# Minibinder variants against a PocR domain-containing protein

The target is a PocR domain-containing protein from Bacillota.

Target sequence: METKEIIKCALKDYQNITGLRSYVVYDNTVIQSASEKNYFCKCLKSSSKALKKCEECTQETYENARSIDHECVYSCHAGLIKWAVPVKRGDFHCVIVSEGVLAMKQMEDADKWAKYLSREYQLDEAMLLKNFKIIQTMDEDQMNASIGLLKDLLSYRFAMAERKV

Starting binder: SAEAERKAAEAQAAVERLREMLAGATTDEQFDALFEGIHEVMRFVRNYPGFTPETRRRFIDQLFAIFVKAQNAFIQ

This is the structural model for those sequences.
């Protein structure tokens, strides 16, 4: 089984367990991942300025995860918390970036986030607020468990594929 | 190496200056400078070939912590 297909299987498992969609960043590519289905992010990206910021955040996340050779946790320009897990298998390289979640503090301040983002990107404040509030909220323990699960699913799937070879 | 140690000291001093900027930031212009400074230091740390991945992680973790605090302060 090809490395890309093994990753797809792990990400499907991850989504089934956590509800989080994740996407894959490859070297020297600008991401527009069709697999990111967070409706808030889809609405936010209707602003070309916000889309550019999302791409810059993703590229920075990719570069940081690669440079430290370790998972890292980021907050994007819209305040969503994400984690990036670097994958290396032979000559294959990529970084898996999670769908964004919110900390409880950010959800409590949802009105302030929506107000800021509506001004920054000239988007409808009520629309942004509604969609911000449906983003999955996690505490630190839930985030750490979700990061660990992603790493474990990747390791499991790679080990299973090697046994079949 | 002695050069890597000097660069690490420079990066740490830059991180401390960003913490001071965060503590004093009240205007949009000050926050803009703070965010730009955070990204500038982060680009340096990630691109300097003399750092080990562990050293890069140590600085990037500190810079990200500052970034989150700056975001939370800025939207208030």

All structures and binding outcomes here are computed, so they are plausible estimates and not measurements.

## Helix 2 and the target's acidic patch

The first mutant is p.Arg46Lys. In the starting baseline, binder Arg46 forms salt bridges with target Glu60 and Glu63 and hydrogen bonds to target Asn64. Against the target, the mutant shows a large loss in predicted affinity. No reliable binding pose emerges. Lysine keeps the charge, so arginine's reach and branched hydrogen-bonding tip probably matter.

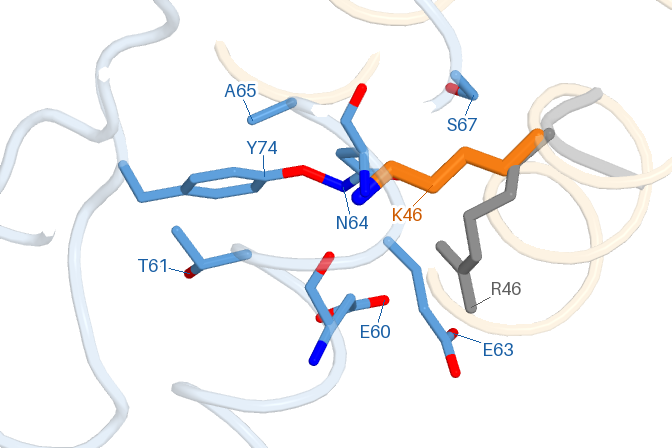
Swap p.Arg46Lys laid onto the baseline pose near target Glu60, Glu63 and Asn64, with the old side chain gray, the new one orange and target residues blue. Only one of the repeated predictions is pictured each time, with dashes for its possible hydrogen bonds; only those that persist from model to model count as bonds in the text.

## Helix 3 along the target strand

Mutant p.Phe64His changes a ring that rests on target strand residues Val73, Tyr74 and Ser75. In short, the prediction is much worse. The binder cannot be placed with confidence, so contacts offer no explanation. In this sequence background, the more polar ring seems poorly tolerated.

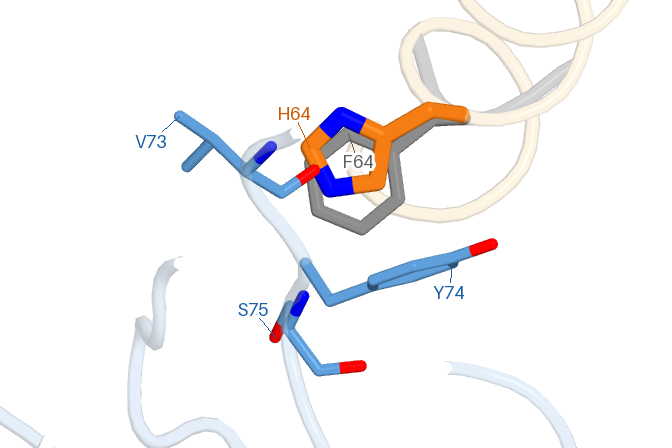
Swap p.Phe64His laid onto the baseline pose beside target Val73, Tyr74 and Ser75.

Mutant p.Phe67Lys replaces a ring lying against target Ser75. Binding-wise, it is predicted to be greatly improved, and it becomes the baseline. Lys67 hydrogen bonds to target Tyr74 and the Ser75 backbone. Elsewhere, binder Arg56 gains a bond to the target Ser67 backbone, and binder Ile75 reaches target Asp109. A flexible hydrogen-bond donor likely suits this strand's polar groups better than a phenyl ring does.

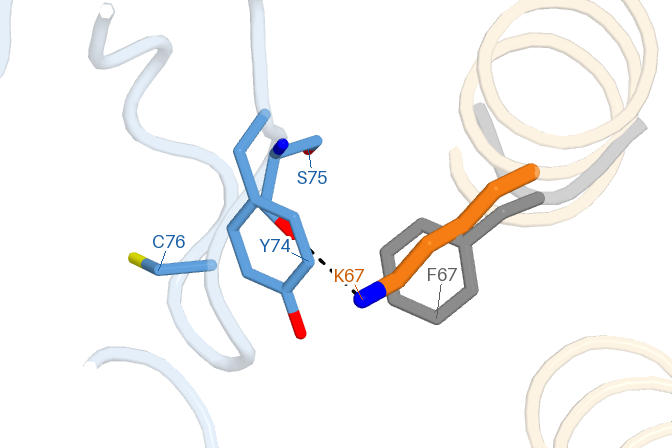
Swap p.Phe67Lys with target Tyr74, Ser75 and Cys76.

The next mutant pairs p.Pro53Leu with p.Lys67Gln. Binder Pro53 touches target Ile68, while Lys67 bonds to the target strand. The computed result is a large loss in affinity. Leu53 still meets target Ile68, but Gln67 only grazes target Glu60 and Ser75. Losing lysine's hydrogen bonds is a plausible cause, though the two swaps are not separated.

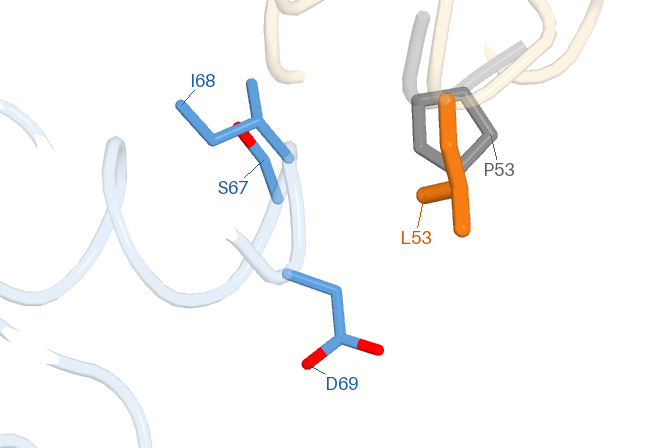
Swap p.Pro53Leu with target Ser67, Ile68 and Asp69.

## Helix 3 against the target helix

Mutant p.Ile60His alters a side chain that leans on target Asn64. In a word, the prediction is neutral, and the baseline keeps Ile60. His60 retains that contact, touches target Ile68 and hydrogen bonds to the target Val73 backbone, while binder Arg46 loses its packing against target Ser67. The cost of burying a polar ring may offset the new bond.

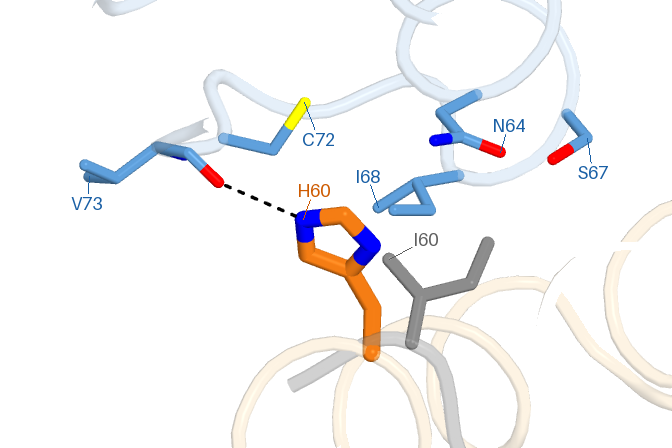
Swap p.Ile60His with target Asn64, Ile68 and Val73.

Swaps p.Ile60Asn and p.Val68Arg come together. Binder Ile60 sits against target Asn64, and Val68 only skims target Ser75, Ile81 and Gln106. Modelled binding is severely impaired. Asn60 holds no consistent contact, and Arg68 remains at the margin of the interface. Lost packing at binder position 60 or an unpartnered charge at 68 could each contribute.

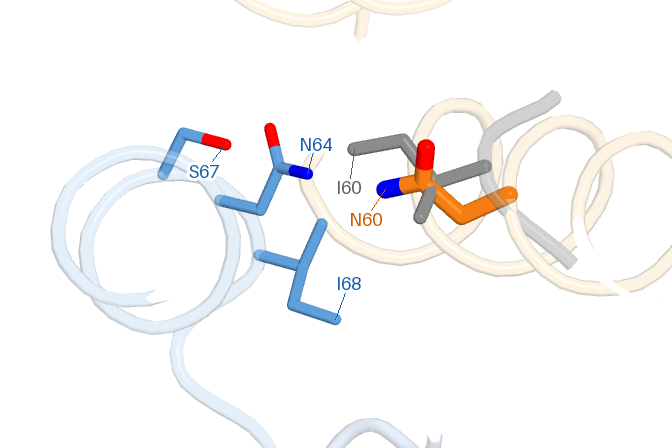
Swap p.Ile60Asn with target Asn64, Ser67 and Ile68.

## The ends of helix 3

Mutant p.Pro53Ile with p.Gln71Arg changes both ends of the helix. Binder Pro53 touches target Ile68, while Gln71 bonds to target Ser75 and the Cys76 backbone and rests on target Trp113. Predicted affinity falls sharply. Ile53 keeps proline's contact. Arg71 bonds to the backbone of target Ser75 and Cys76 but trades Trp113 for packing against Cys76 and His77. Glutamine may bridge strand and helix better, although removing the proline could also hurt.

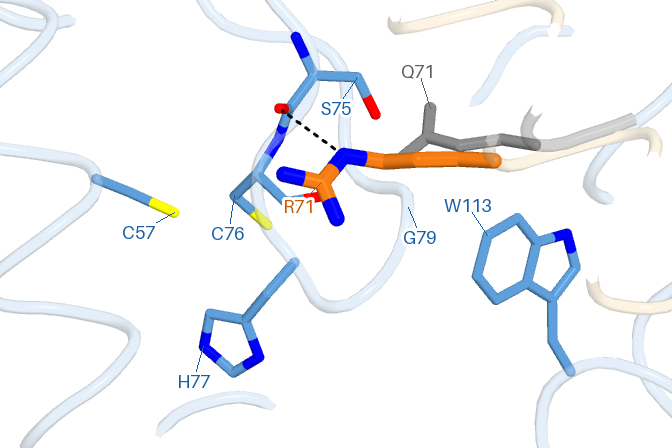
Swap p.Gln71Arg with target Ser75, Cys76, His77 and Trp113.

Mutant p.Ile75Val trims a side chain nestled among target Asp109, Lys112, Trp113 and Tyr116. The one-word prediction is worse. Val75 keeps the two aromatic partners but no longer reaches Asp109 or Lys112. Isoleucine's extra carbon probably helps fill this patch of the target helix.

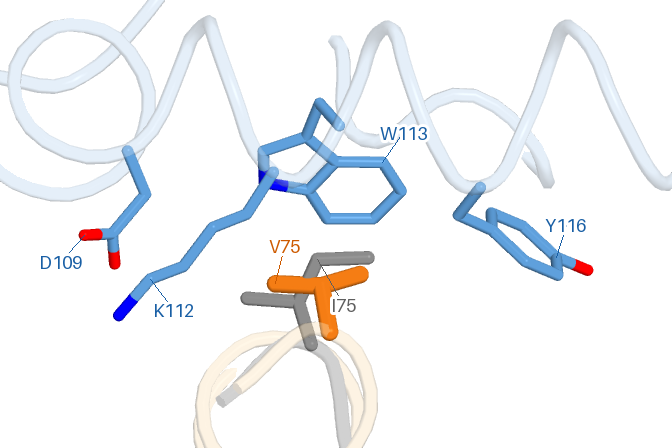
Swap p.Ile75Val with target Asp109, Lys112, Trp113 and Tyr116.

Mutant p.Asn72Gln lengthens an amide that touches target Lys105 and hydrogen bonds to target Gln106. Binding is expected to be essentially unchanged, and Asn72 stays. Gln72 keeps the Lys105 contact and drops the hydrogen bond, which suggests that this bond contributes little.

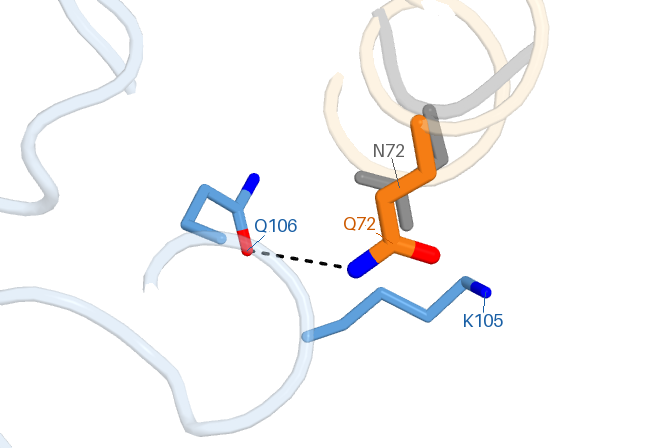
Swap p.Asn72Gln with target Lys105 and Gln106.

## Where the target helix turns toward the strand

The next mutant combines p.Arg56Lys and p.Phe64His. Binder Arg56 touches target Ser67 and bonds to its backbone, while Phe64 covers target Val73, Tyr74 and Ser75. The pair gives a gain in predicted affinity, and both swaps join Lys67 in the baseline. Lys56 touches and bonds to target Ser67. His64 lies against target Cys72 and Tyr74 and bonds to the Val73 backbone, which phenylalanine's side chain cannot do. The same histidine fares badly in the starting binder, so its value appears to depend on its neighbours.

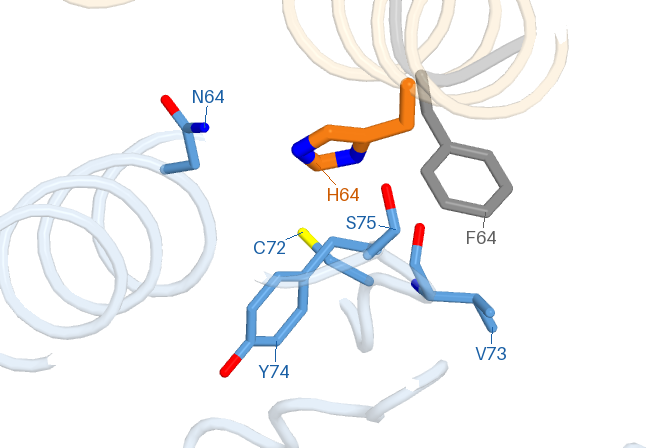
Swap p.Phe64His with target Cys72, Val73, Tyr74 and Ser75.

Mutant p.Arg57Asn shortens a residue that lies across target Ile68 and His70 and hydrogen bonds to the latter. Summed up, the prediction is worse. Asn57 touches only Ile68, and binder His64 loses target Cys72. Asparagine is probably too short to reach the target loop carrying His70.

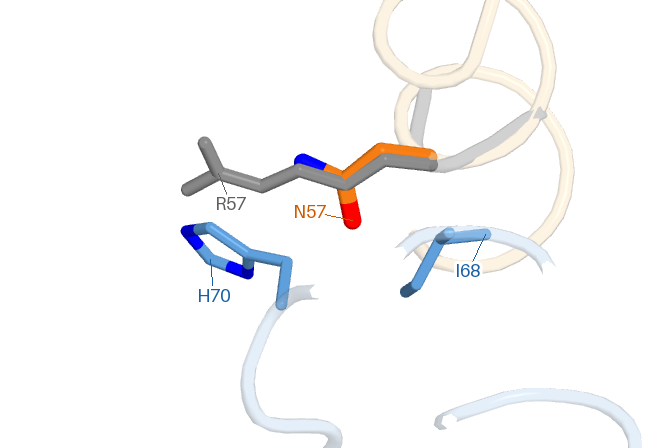
Swap p.Arg57Asn with target Ile68 and His70.

Swaps p.Lys56Leu and p.Ile60Ser change the binder's partners for target Ser67 and Asn64, respectively. Computed binding is strongly impaired. Leu56 touches target Ser67 and Ile68 without a hydrogen bond, and Ser60 merely brushes Ile68. Binder His64 also loses its bond to the strand. Removing a donor and a bulky side chain together may loosen this whole face, with neither swap singled out.

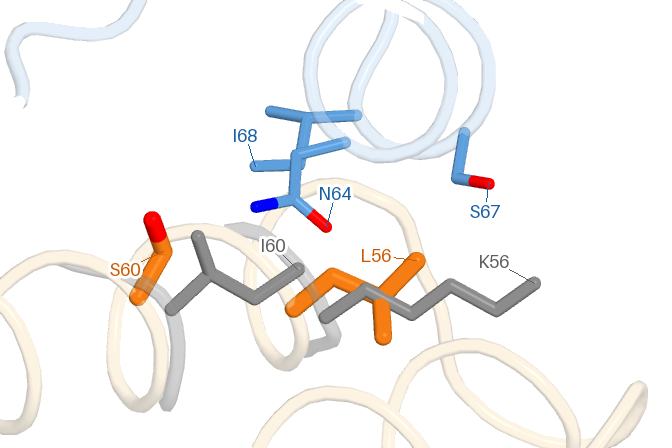
Swaps p.Lys56Leu and p.Ile60Ser with target Asn64, Ser67 and Ile68.

## The target helix from Glu60 to Ile68

Mutant p.Met42His with p.Arg46Leu alters helix 2. Binder Met42 rests on target Glu60, while Arg46 forms a salt bridge with target Glu63 and bonds to target Asn64. The modelled outcome is a large loss in affinity. His42 bonds to target Glu60 and Asn64, and binder Arg43 takes up a salt bridge with Glu63, but Leu46 only leans on that glutamate. The new polar contacts apparently cannot replace what the pair removes.

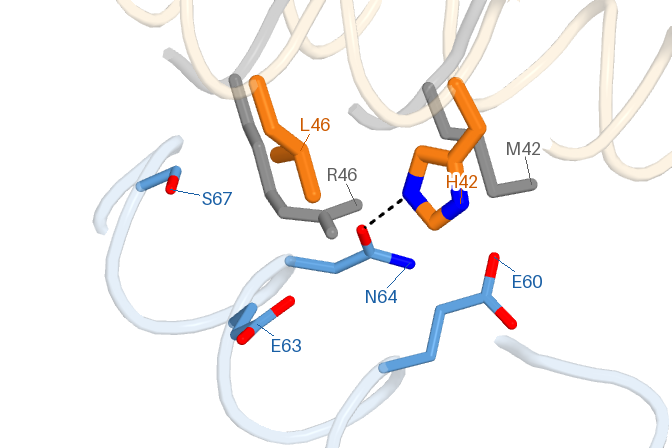
Swaps p.Met42His and p.Arg46Leu with target Glu60, Glu63, Asn64 and Ser67.

Mutant p.Lys56Arg restores arginine where lysine touches and bonds to target Ser67. In a word, the computed effect is neutral, so Lys56 stays. Arg56 keeps the contact without the bond. With either basic residue serving here, the earlier paired gain likely comes mainly from His64, in a binder that already carries Lys67.

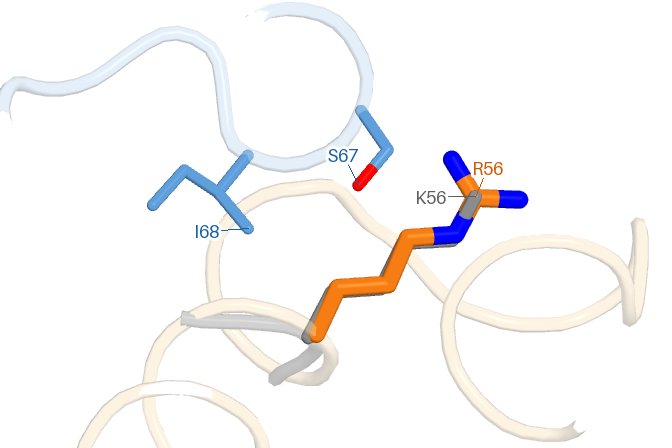
Swap p.Lys56Arg with target Ser67 and Ile68.

Swaps p.Ile60His and p.Gln76Arg form the next mutant. Binder Ile60 contacts target Asn64, and the terminal Gln76 hydrogen bonds to target Asp109 and Lys112. Binding-wise, the mutant is predicted to be impaired. His60 touches target Asn64, Ile68 and Cys72, while Arg76 loses both bonds and scarcely meets Lys112. Charge repulsion there is a reasonable suspect, but the neutral result for His60 comes from a different baseline and does not clear it.

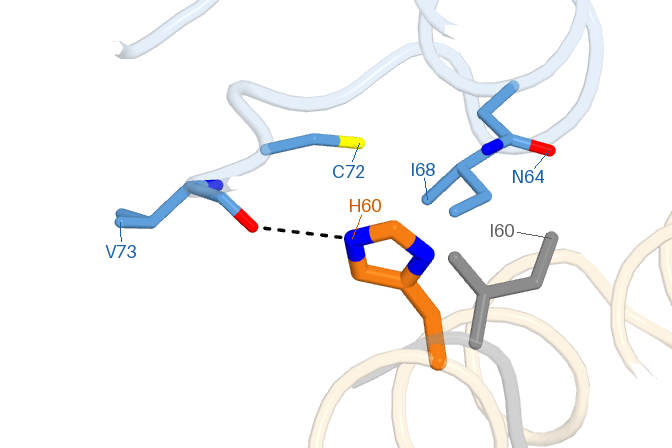
Swap p.Ile60His with target Asn64, Ile68, Cys72 and Val73.

Mutant p.Arg46Leu, now alone, replaces the side chain that pairs with target Glu63 and bonds to target Asn64. Against the target, predicted affinity drops steeply. Leu46 touches Asn64 and keeps a bond from its own backbone to target Ser67, but the salt bridge and side-chain hydrogen bond vanish. Binder His39, Lys56 and Ile60 also lose packing. Taken with the lysine result, this suggests that both arginine's charge and its shape count.

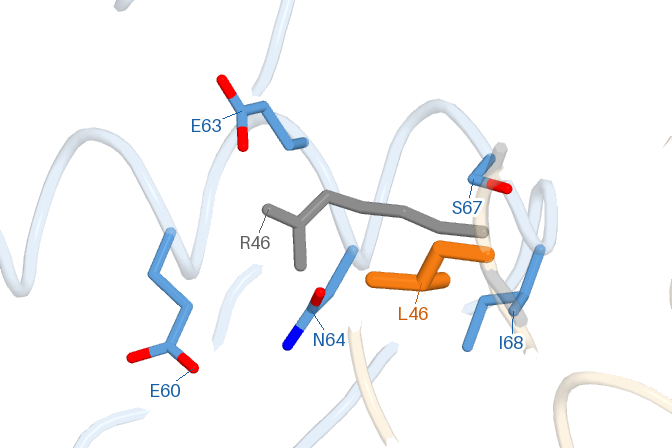
Swap p.Arg46Leu with target Glu60, Glu63, Asn64 and Ser67.

Mutant p.Lys56Tyr puts a ring in place of the lysine bonded to target Ser67. Put briefly, the prediction is much worse. There is no dependable pose from which to read contacts. A rigid, uncharged ring may fit poorly where flexible lysine and arginine both serve.

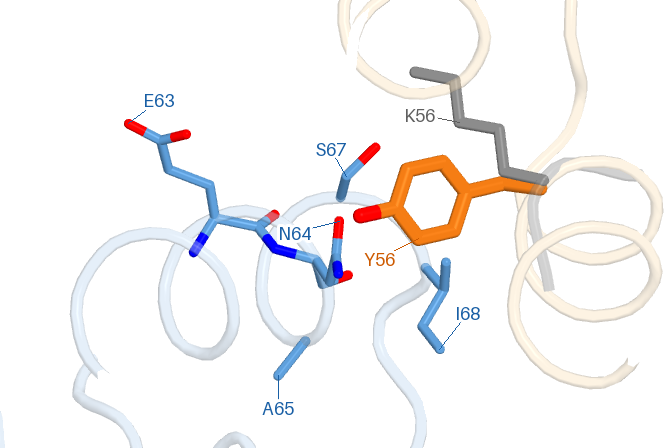
Swap p.Lys56Tyr laid onto the baseline pose near target Asn64, Ser67 and Ile68.

## The whole interface

The best design of the series carries p.Arg56Lys, p.Phe64His and p.Phe67Lys. It is predicted to bind far better than the start, and its interface is modelled with confidence.

Final binder: SAEAERKAAEAQAAVERLREMLAGATTDEQFDALFEGIHEVMRFVRNYPGFTPETKRRFIDQLHAIKVKAQNAFIQ

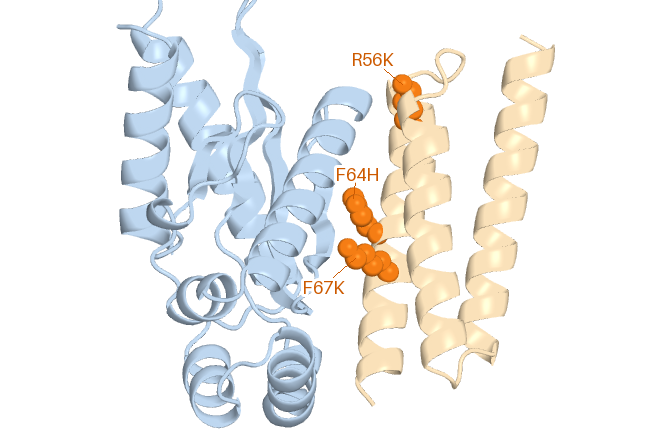
The final complex, with the target pale blue, the binder pale orange and side chains that differ from the start as orange spheres.

Along the target helix bearing Glu63, Asn64 and Ser67, the predictions favor arginine at binder position 46, lysine or arginine at 56, and a substantial side chain such as isoleucine at 60. Binder Arg57 extends this surface to target His70. Along the target strand, they favor side chains that can hydrogen bond to its backbone: binder Lys67 most clearly, His64 when Lys67 accompanies it, and probably Gln71. Near target Trp113 and Tyr116, they prefer isoleucine at binder position 75 and tentatively glutamine at 76, while 72 accepts either amide.

The predictions disfavor lysine or leucine at binder position 46, tyrosine at 56, phenylalanine at 67, and the shorter Asn57 and Val75. Small polar residues at 60, leucine at 56, glutamine at 67, arginine at 71 or 76, and replacements for Pro53 also look risky, though that evidence comes only from paired swaps.